Substitutions in a minibinder against a DUF2383 protein

The target was a DUF2383 domain-containing protein from Lewinellaceae: MKTPYEIRPEGTDTTLSQIAMEHQQSAGYYRDISSAIRSADDTAANFFDSLAAYHEEMLQKINGILEDISGGVHTPSRSSETELKRQEAQLNRALQAKNVVELASLAHQNEEGISNSYEHALANTNLLDFAEEILHAQHQEILVWVNRADRYKTVPQDRNEHYD

The starting design was a 69-residue minibinder: EESESERRLRRLLRILNYAFEALQRLIESGSSPAVIQFAAQFFMRQMRKVAEFLAEIAEEEEEEEEEEN

Backbone model:
């Protein structure tokens, strides 16, 4: 008879892989934004770099867990054609942003989407106990970023300059 | 080359390290006392899991010594 852990891993692997892909996509998105706005608004660029770095770190943490579950084998994440088109449209909108408030609003939307993915995973997946605990903790950190992006877009600033 | 016990320990230590870093980040971000308490309890649970695993290994080593005698 198989152990309980052998019966459960499919849901945990799929869920962690999906979350890892969201972190990977978000890191690239924020790095591209940071690079594009650096010369116009160094402070905003630093915010997006910090956000990208967080997602890069979470990607590494999740990939390490996936390697441990699979006994050292890790299959690279691949975006679907639909996801690639969505990512391109999202980035194009961000690159056309006229001020930091618009960029902060886009970051807020993206982090809320990730937060919703965590809520969905925690509510609807038979996760291994350690994966559930990790997702709960990461969800709390994502909520911090949602709040920081929301505050950033609502702070009165003199610097509503065009970023082209 | 890596035993099952070594792989389990590596996983537990990765999670413990994350729990510590997450607690640190949540404190530094000025999170509410409730969120900090959640993160601290998460860290303490991972500490306990590591201690329990090490106790399990110690029992396995004791059993192996008895079989060799």
């Amino acid at each position: 008879m198989k152990t309980p852990y052998e019966i459960r891993p499919e849901g945990t692997d799929t869920t962690l892989s999906q979350i890892a892909m969201e972190h990977q996509q978000s890191a690239g998105y924020y790095r591209d934004i940071s690079s594009a706005i650096r010369s116009a608004d160094d402070t905003a660029a630093n915010f997006f770099d910090s956000l990208a770095a967080y997602h890069e770190e979470m990607l590494q943490k999740i990939n390490g867990i996936l390697e441990d579950i699979s006994g050292g084998v890790h299959t690279p994440s691949r975006s679907s054609e639909t996801e690639l088109k969505r990512q391109e449209a999202q980035l194009n909108r961000a690159l056309q942003a006229k001020n930091v408030v618009e960029l902060a609003s886009l970051a807020h939307q993206n982090e809320e989407g990730i937060s919703n993915s965590y809520e969905h995973a925690l509510a609807n997946t038979n996760l291994l106990d350690f994966a559930e605990e990790i997702l709960h903790a990461q969800h709390q950190e994502i909520l911090v970023w949602v709040n920081r992006a929301d505050r950033y877009k609502t702070v009165p600033q003199d610097r509503n300059e065009h970023y082209d | 080359e890596e035993s099952e016990s070594e792989r389990r320990l590596r996983r537990l230590l990765r999670i413990l390290n994350y729990a510590f870093e997450a607690l640190q980040r949540l404190i530094e971000s000025g999170s509410s006392p409730a969120v900090i308490q959640f993160a601290a309890q998460f860290f303490m649970r991972q500490m306990r899991k590591v201690a329990e695993f090490l106790a399990e290994i110690a029992e396995e080593e004791e059993e192996e010594e008895e079989e060799e005698n």

The site was mostly helical. On the target, a hydrophobic patch of Met58, Phe130, Ile134 and Ala137 lay among the acidic residues Glu57, Asp68, Glu133 and Glu141, and the binder covered it with two helices. Every structure and binding outcome here came from computation, and nothing was measured. Each round made substitutions in the parent sequence, meaning the best design up to that point.

Round 1 tried R45L+Q46M in the binder's second helix, where Arg45 formed a salt bridge and Gln46 a hydrogen bond with target Glu133. The variant ranked far worse and could not be placed reliably on the target. Hydrophobic side chains probably left that carboxylate without polar partners, although the two substitutions could not be judged separately.

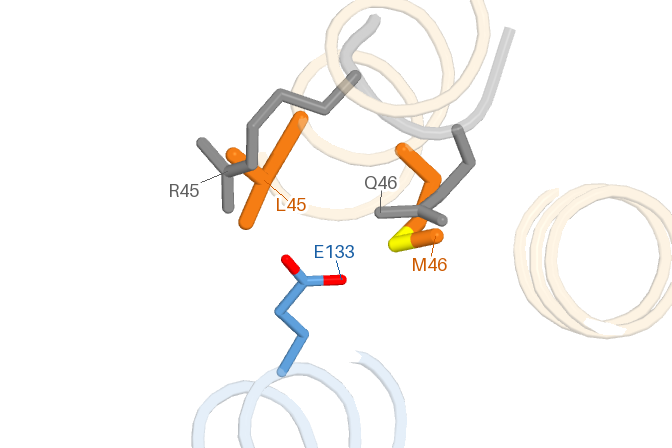
R45L+Q46M beside target Glu133, with old side chains in gray, new ones in orange and target residues in blue. The close-ups each come from a single predicted structure, whose polar contacts are dashed; the description keeps to bonds found in a majority of the models.

Round 2 made S29A in the first helix, where the serine only grazed target Val144. The result was a large predicted gain, and S29A entered the parent sequence. Binder Ala29 rested against Val144, and binder Leu26 added a contact with target Gln140. Alanine likely suited the nonpolar valine better than a hydroxyl did, and it may also have steadied the helix.

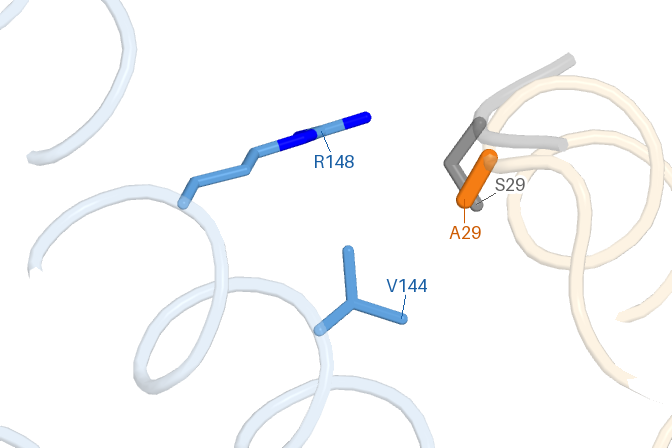
S29A with target Val144 and Arg148.

In round 3, L26I changed a binder leucine that lay against target Gln140 and Glu141. Predicted affinity fell, so leucine stayed. Isoleucine reached only Glu141. Binder Arg25 gained a contact with target Tyr54, but binder Tyr18 and Ala29 lost theirs with target Ile134 and Val144, respectively. Branching nearer the backbone apparently disturbed the fit along the helix.

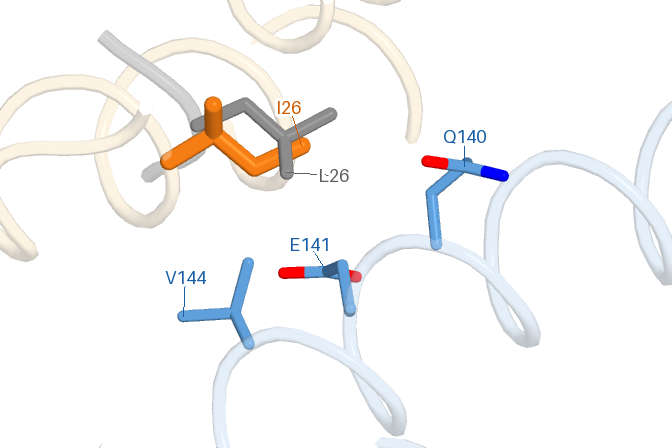
L26I with target Gln140, Glu141 and Val144.

Round 4 introduced R11W at a binder arginine that leaned on target Asp68. Computed binding went down sharply, and the substitution was dropped. Tryptophan touched both Asp68 and target Phe130, so the contacts alone did not explain the loss. A flexible, positive side chain may have suited this acidic neighborhood better than a bulky ring.

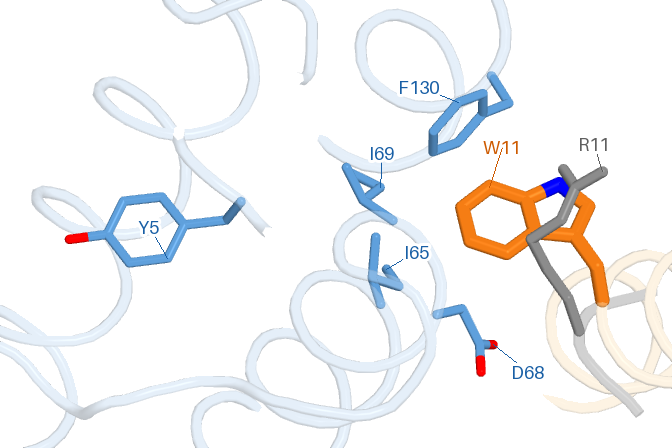
R11W among target Ile65, Asp68, Ile69 and Phe130.

In round 5, R14L replaced a binder arginine that touched target Gly64 and formed a salt bridge with target Asp68. This design ranked better and became the parent sequence. Leucine lay against Asp68 and target Phe130, while binder Arg11 took up a salt bridge with Asp68. Other contacts shifted too: binder Leu26 traded target Gln140 for Val144, and binder Tyr18 lost its contact with target Ile134 and its hydrogen bond to the backbone of target Gln138. The likely benefit was extra hydrophobic contact while Asp68 remained paired.

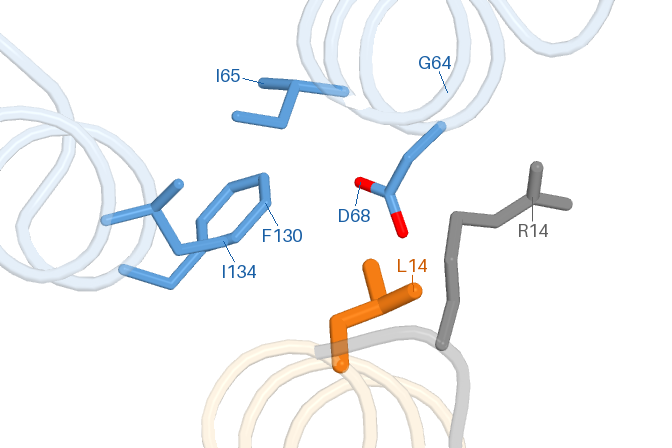
R14L with target Gly64, Asp68 and Phe130.

Round 6 combined R10S+F38M. Binder Arg10 had formed a salt bridge with target Asp68, and binder Phe38 had rested on target Gln140. A large predicted loss followed, and neither substitution was kept. No dependable arrangement of the complex emerged. Losing the charge pair, the aromatic surface or both could have been responsible.

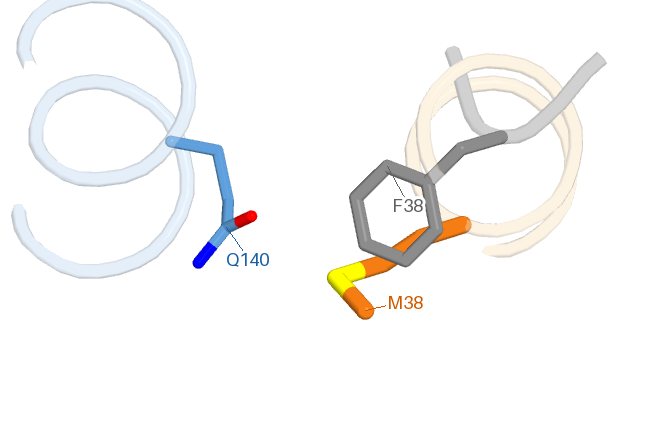
The F38M substitution beside target Gln140.

Round 7 tested S31N in a binder loop, where serine made only glancing contact with target Arg148. Predicted affinity was essentially unchanged, and the parent sequence stood. Asparagine merely brushed target Val144, suggesting that this position was too peripheral for the exchange to matter.

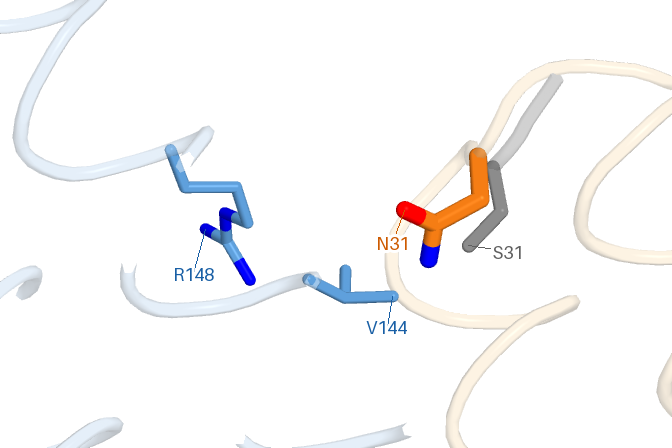
S31N near target Val144 and Arg148.

In round 8, Y18L replaced a binder tyrosine that nestled among target Met58, Lys61, Ala137 and Gln138 and hydrogen-bonded to target Glu141. It ranked far worse, so tyrosine was retained. The prediction gave no trustworthy binding position. Leucine had no hydroxyl to offer Glu141 and was probably too short to span the surface that the ring had covered.

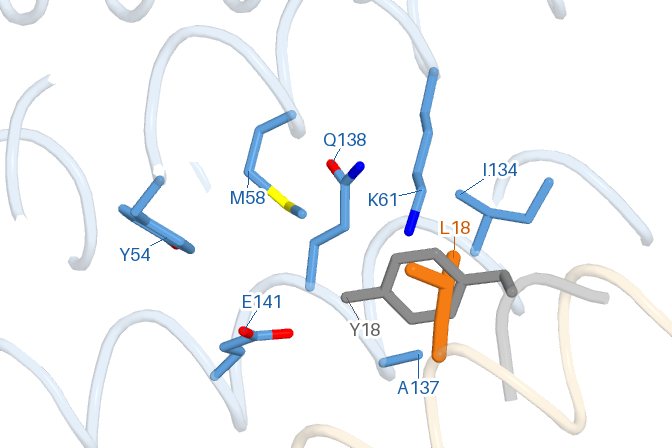
Y18L among target Met58, Lys61, Ala137, Gln138 and Glu141.

Round 9 made R11Y at binder Arg11, which by then touched target Phe130 and formed a salt bridge with target Asp68. Predicted affinity fell steeply, and arginine stayed. The variant's placement on the target was uncertain. With both tyrosine and tryptophan faring poorly, an aromatic ring seemed unable to stand in for arginine's charge and flexibility.

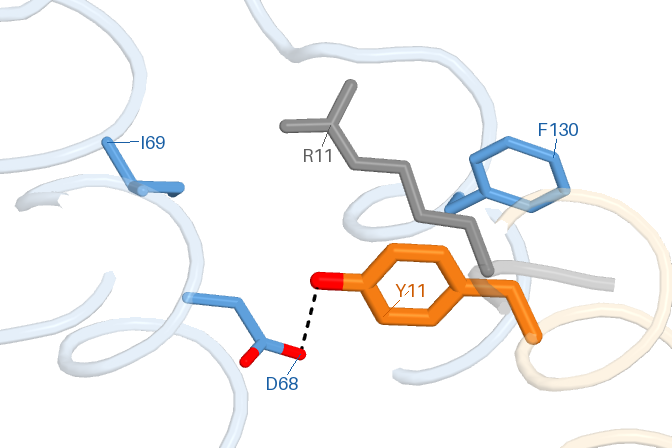
R11Y with target Asp68, Ile69 and Phe130.

Round 10 tried E21Y. Binder Glu21 formed a salt bridge with target Lys61 but also sat near the like charge of target Glu57. The substitution brought a large predicted loss and was discarded. The complex could no longer be modelled with confidence. The attraction to Lys61 may have outweighed the repulsion, or the ring may not have fitted.

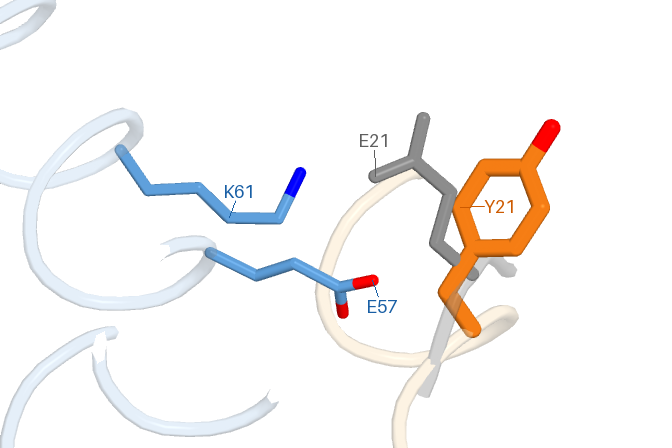
E21Y with target Glu57 and Lys61.

In round 11, I15Y altered a binder isoleucine in contact with target Phe130, Glu133 and Ile134. Computed binding went far down, leaving the parent sequence in place. Tyrosine reached target Ile65, Phe130 and Ile134, but the binder shifted. Despite some new contacts elsewhere, binder Arg10 lost its salt bridge with target Asp68, and binder Arg11 and Leu14 came away from Phe130. The ring was probably too large for the space.

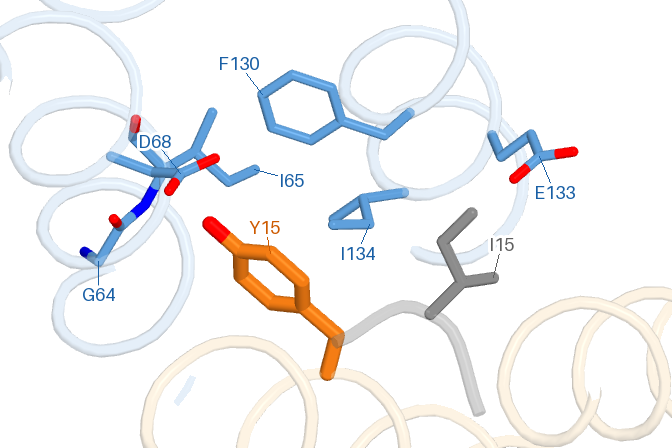
I15Y among target Ile65, Phe130, Glu133 and Ile134.

Round 12 made R10I, replacing the binder arginine at position 10 that paired with target Asp68. The design ranked far worse and was set aside. It had no convincing docked arrangement. Both variants lacking Arg10 had now suffered, which pointed to its salt bridge as important and left the effect of F38M unknown.

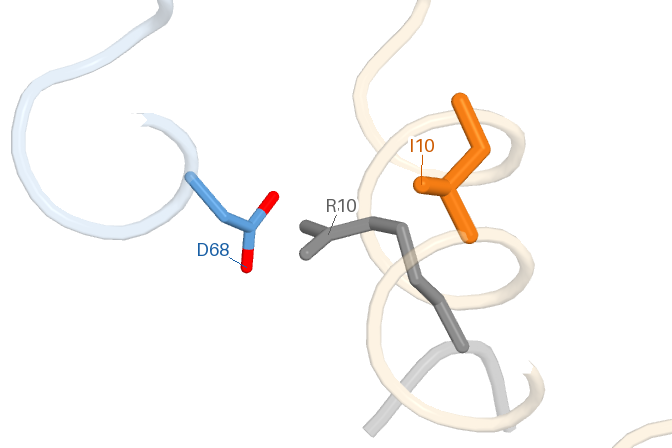
R10I beside target Asp68.

Round 13 combined L14I+I15A. Binder Leu14 had touched target Asp68 and Phe130, and binder Ile15 had touched target Phe130, Glu133 and Ile134. Predicted affinity rose, and both substitutions joined the parent sequence. Each new side chain contacted only Phe130, but binder Tyr18 regained target Ile134, and binder Lys49 added a salt bridge with target Asp129. Less bulk may have let the helices settle more favorably, though neither substitution was tested alone.

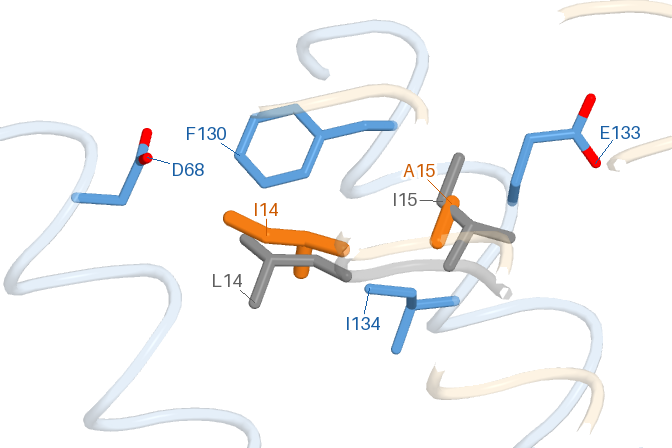
L14I+I15A with target Asp68, Phe130, Glu133 and Ile134.

In round 14, Q46R replaced the binder glutamine that touched and hydrogen-bonded to target Glu133. Computed binding held about level, and glutamine was kept. Arginine formed a salt bridge with Glu133, but binder Arg45 lost its own, and binder Lys49 lost its bridge to target Asp129. The new charge seemed to reshuffle the pairings without net benefit.

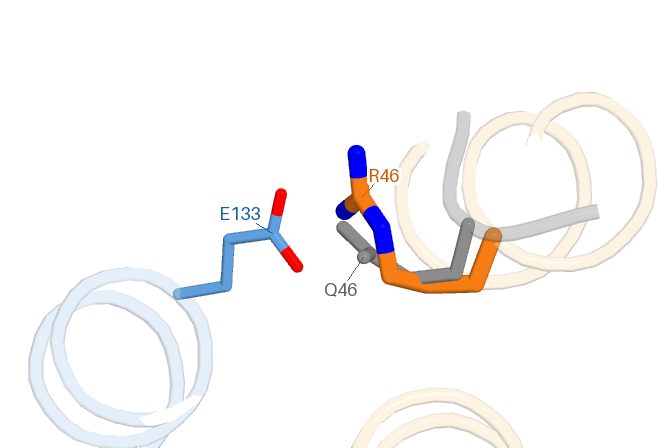
Q46R beside target Glu133.

Round 15 tested R8K at a first-helix binder position with no consistent target contact. It ranked about the same and was not carried forward. Lysine found no lasting partner either, and preserving the charge presumably left little else to change.

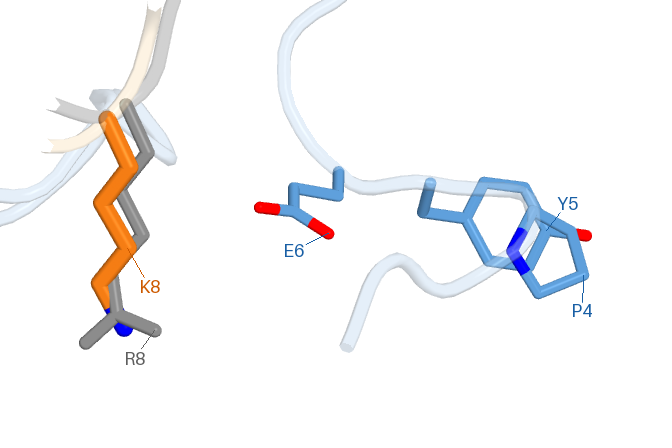
R8K with target Pro4, Tyr5 and Glu6.

Round 16 made E56W in the binder's second helix, where the glutamate had no stable contact with the target. There was no appreciable predicted gain or loss, and the parent sequence was retained. Tryptophan also failed to engage, probably because the position lay outside the interface.

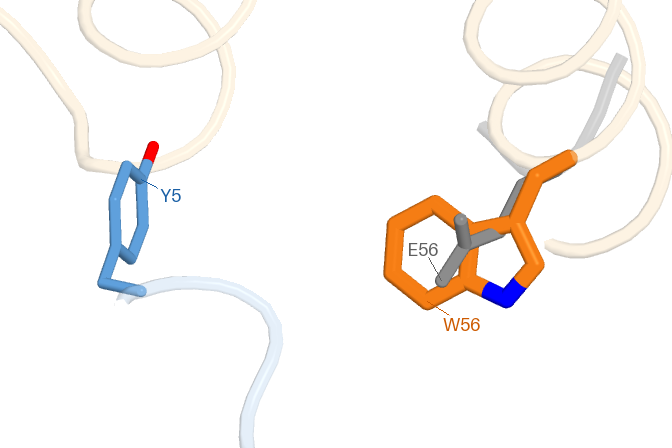
E56W with target Tyr5.

The best design overall carried R14I+I15A+S29A. It ranked far better than the starting design, and its interface was predicted with confidence.

Its sequence was: EESESERRLRRLLIALNYAFEALQRLIEAGSSPAVIQFAAQFFMRQMRKVAEFLAEIAEEEEEEEEEEN

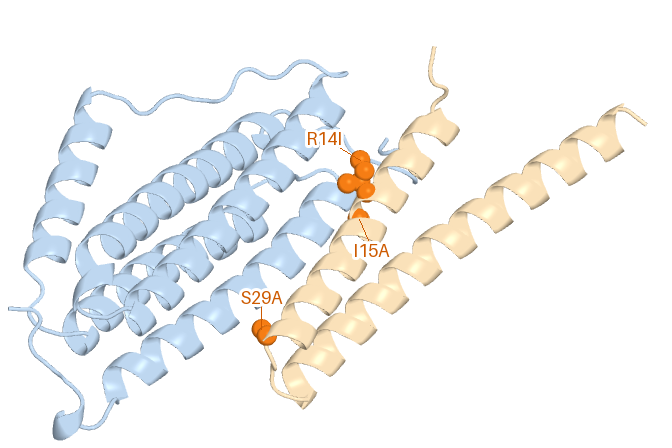
The final complex, with the target in pale blue, the binder in pale orange and side chains that differ from the start as orange spheres.

Taken together, the predictions favored a binder with Tyr18 spanning the target's hydrophobic patch and hydrogen-bonding to target Glu141. Around it they favored modest nonpolar side chains on the binder: Ile14 and Ala15 together against target Phe130, with Leu26 and Ala29 toward target Val144. Binder Phe38 and Phe42 added further contact, though their individual contributions were untested.

At the edges, the predictions favored complementary charges: binder Arg10 and Arg11 for target Asp68, binder Glu21 for target Lys61, and polar or positive side chains at binder positions 45 and 46 for target Glu133. Binder Arg25 and Lys49 also paired with target acids but were never varied. The changes to avoid, by these predictions, were aromatic rings at binder positions 11, 15 and 21, leucine at 18, isoleucine at 26, and hydrophobic replacements at 10 or at 45 and 46 together. Giving up a salt bridge for a nonpolar side chain helped only at position 14, where neighboring binder arginines kept target Asp68 paired.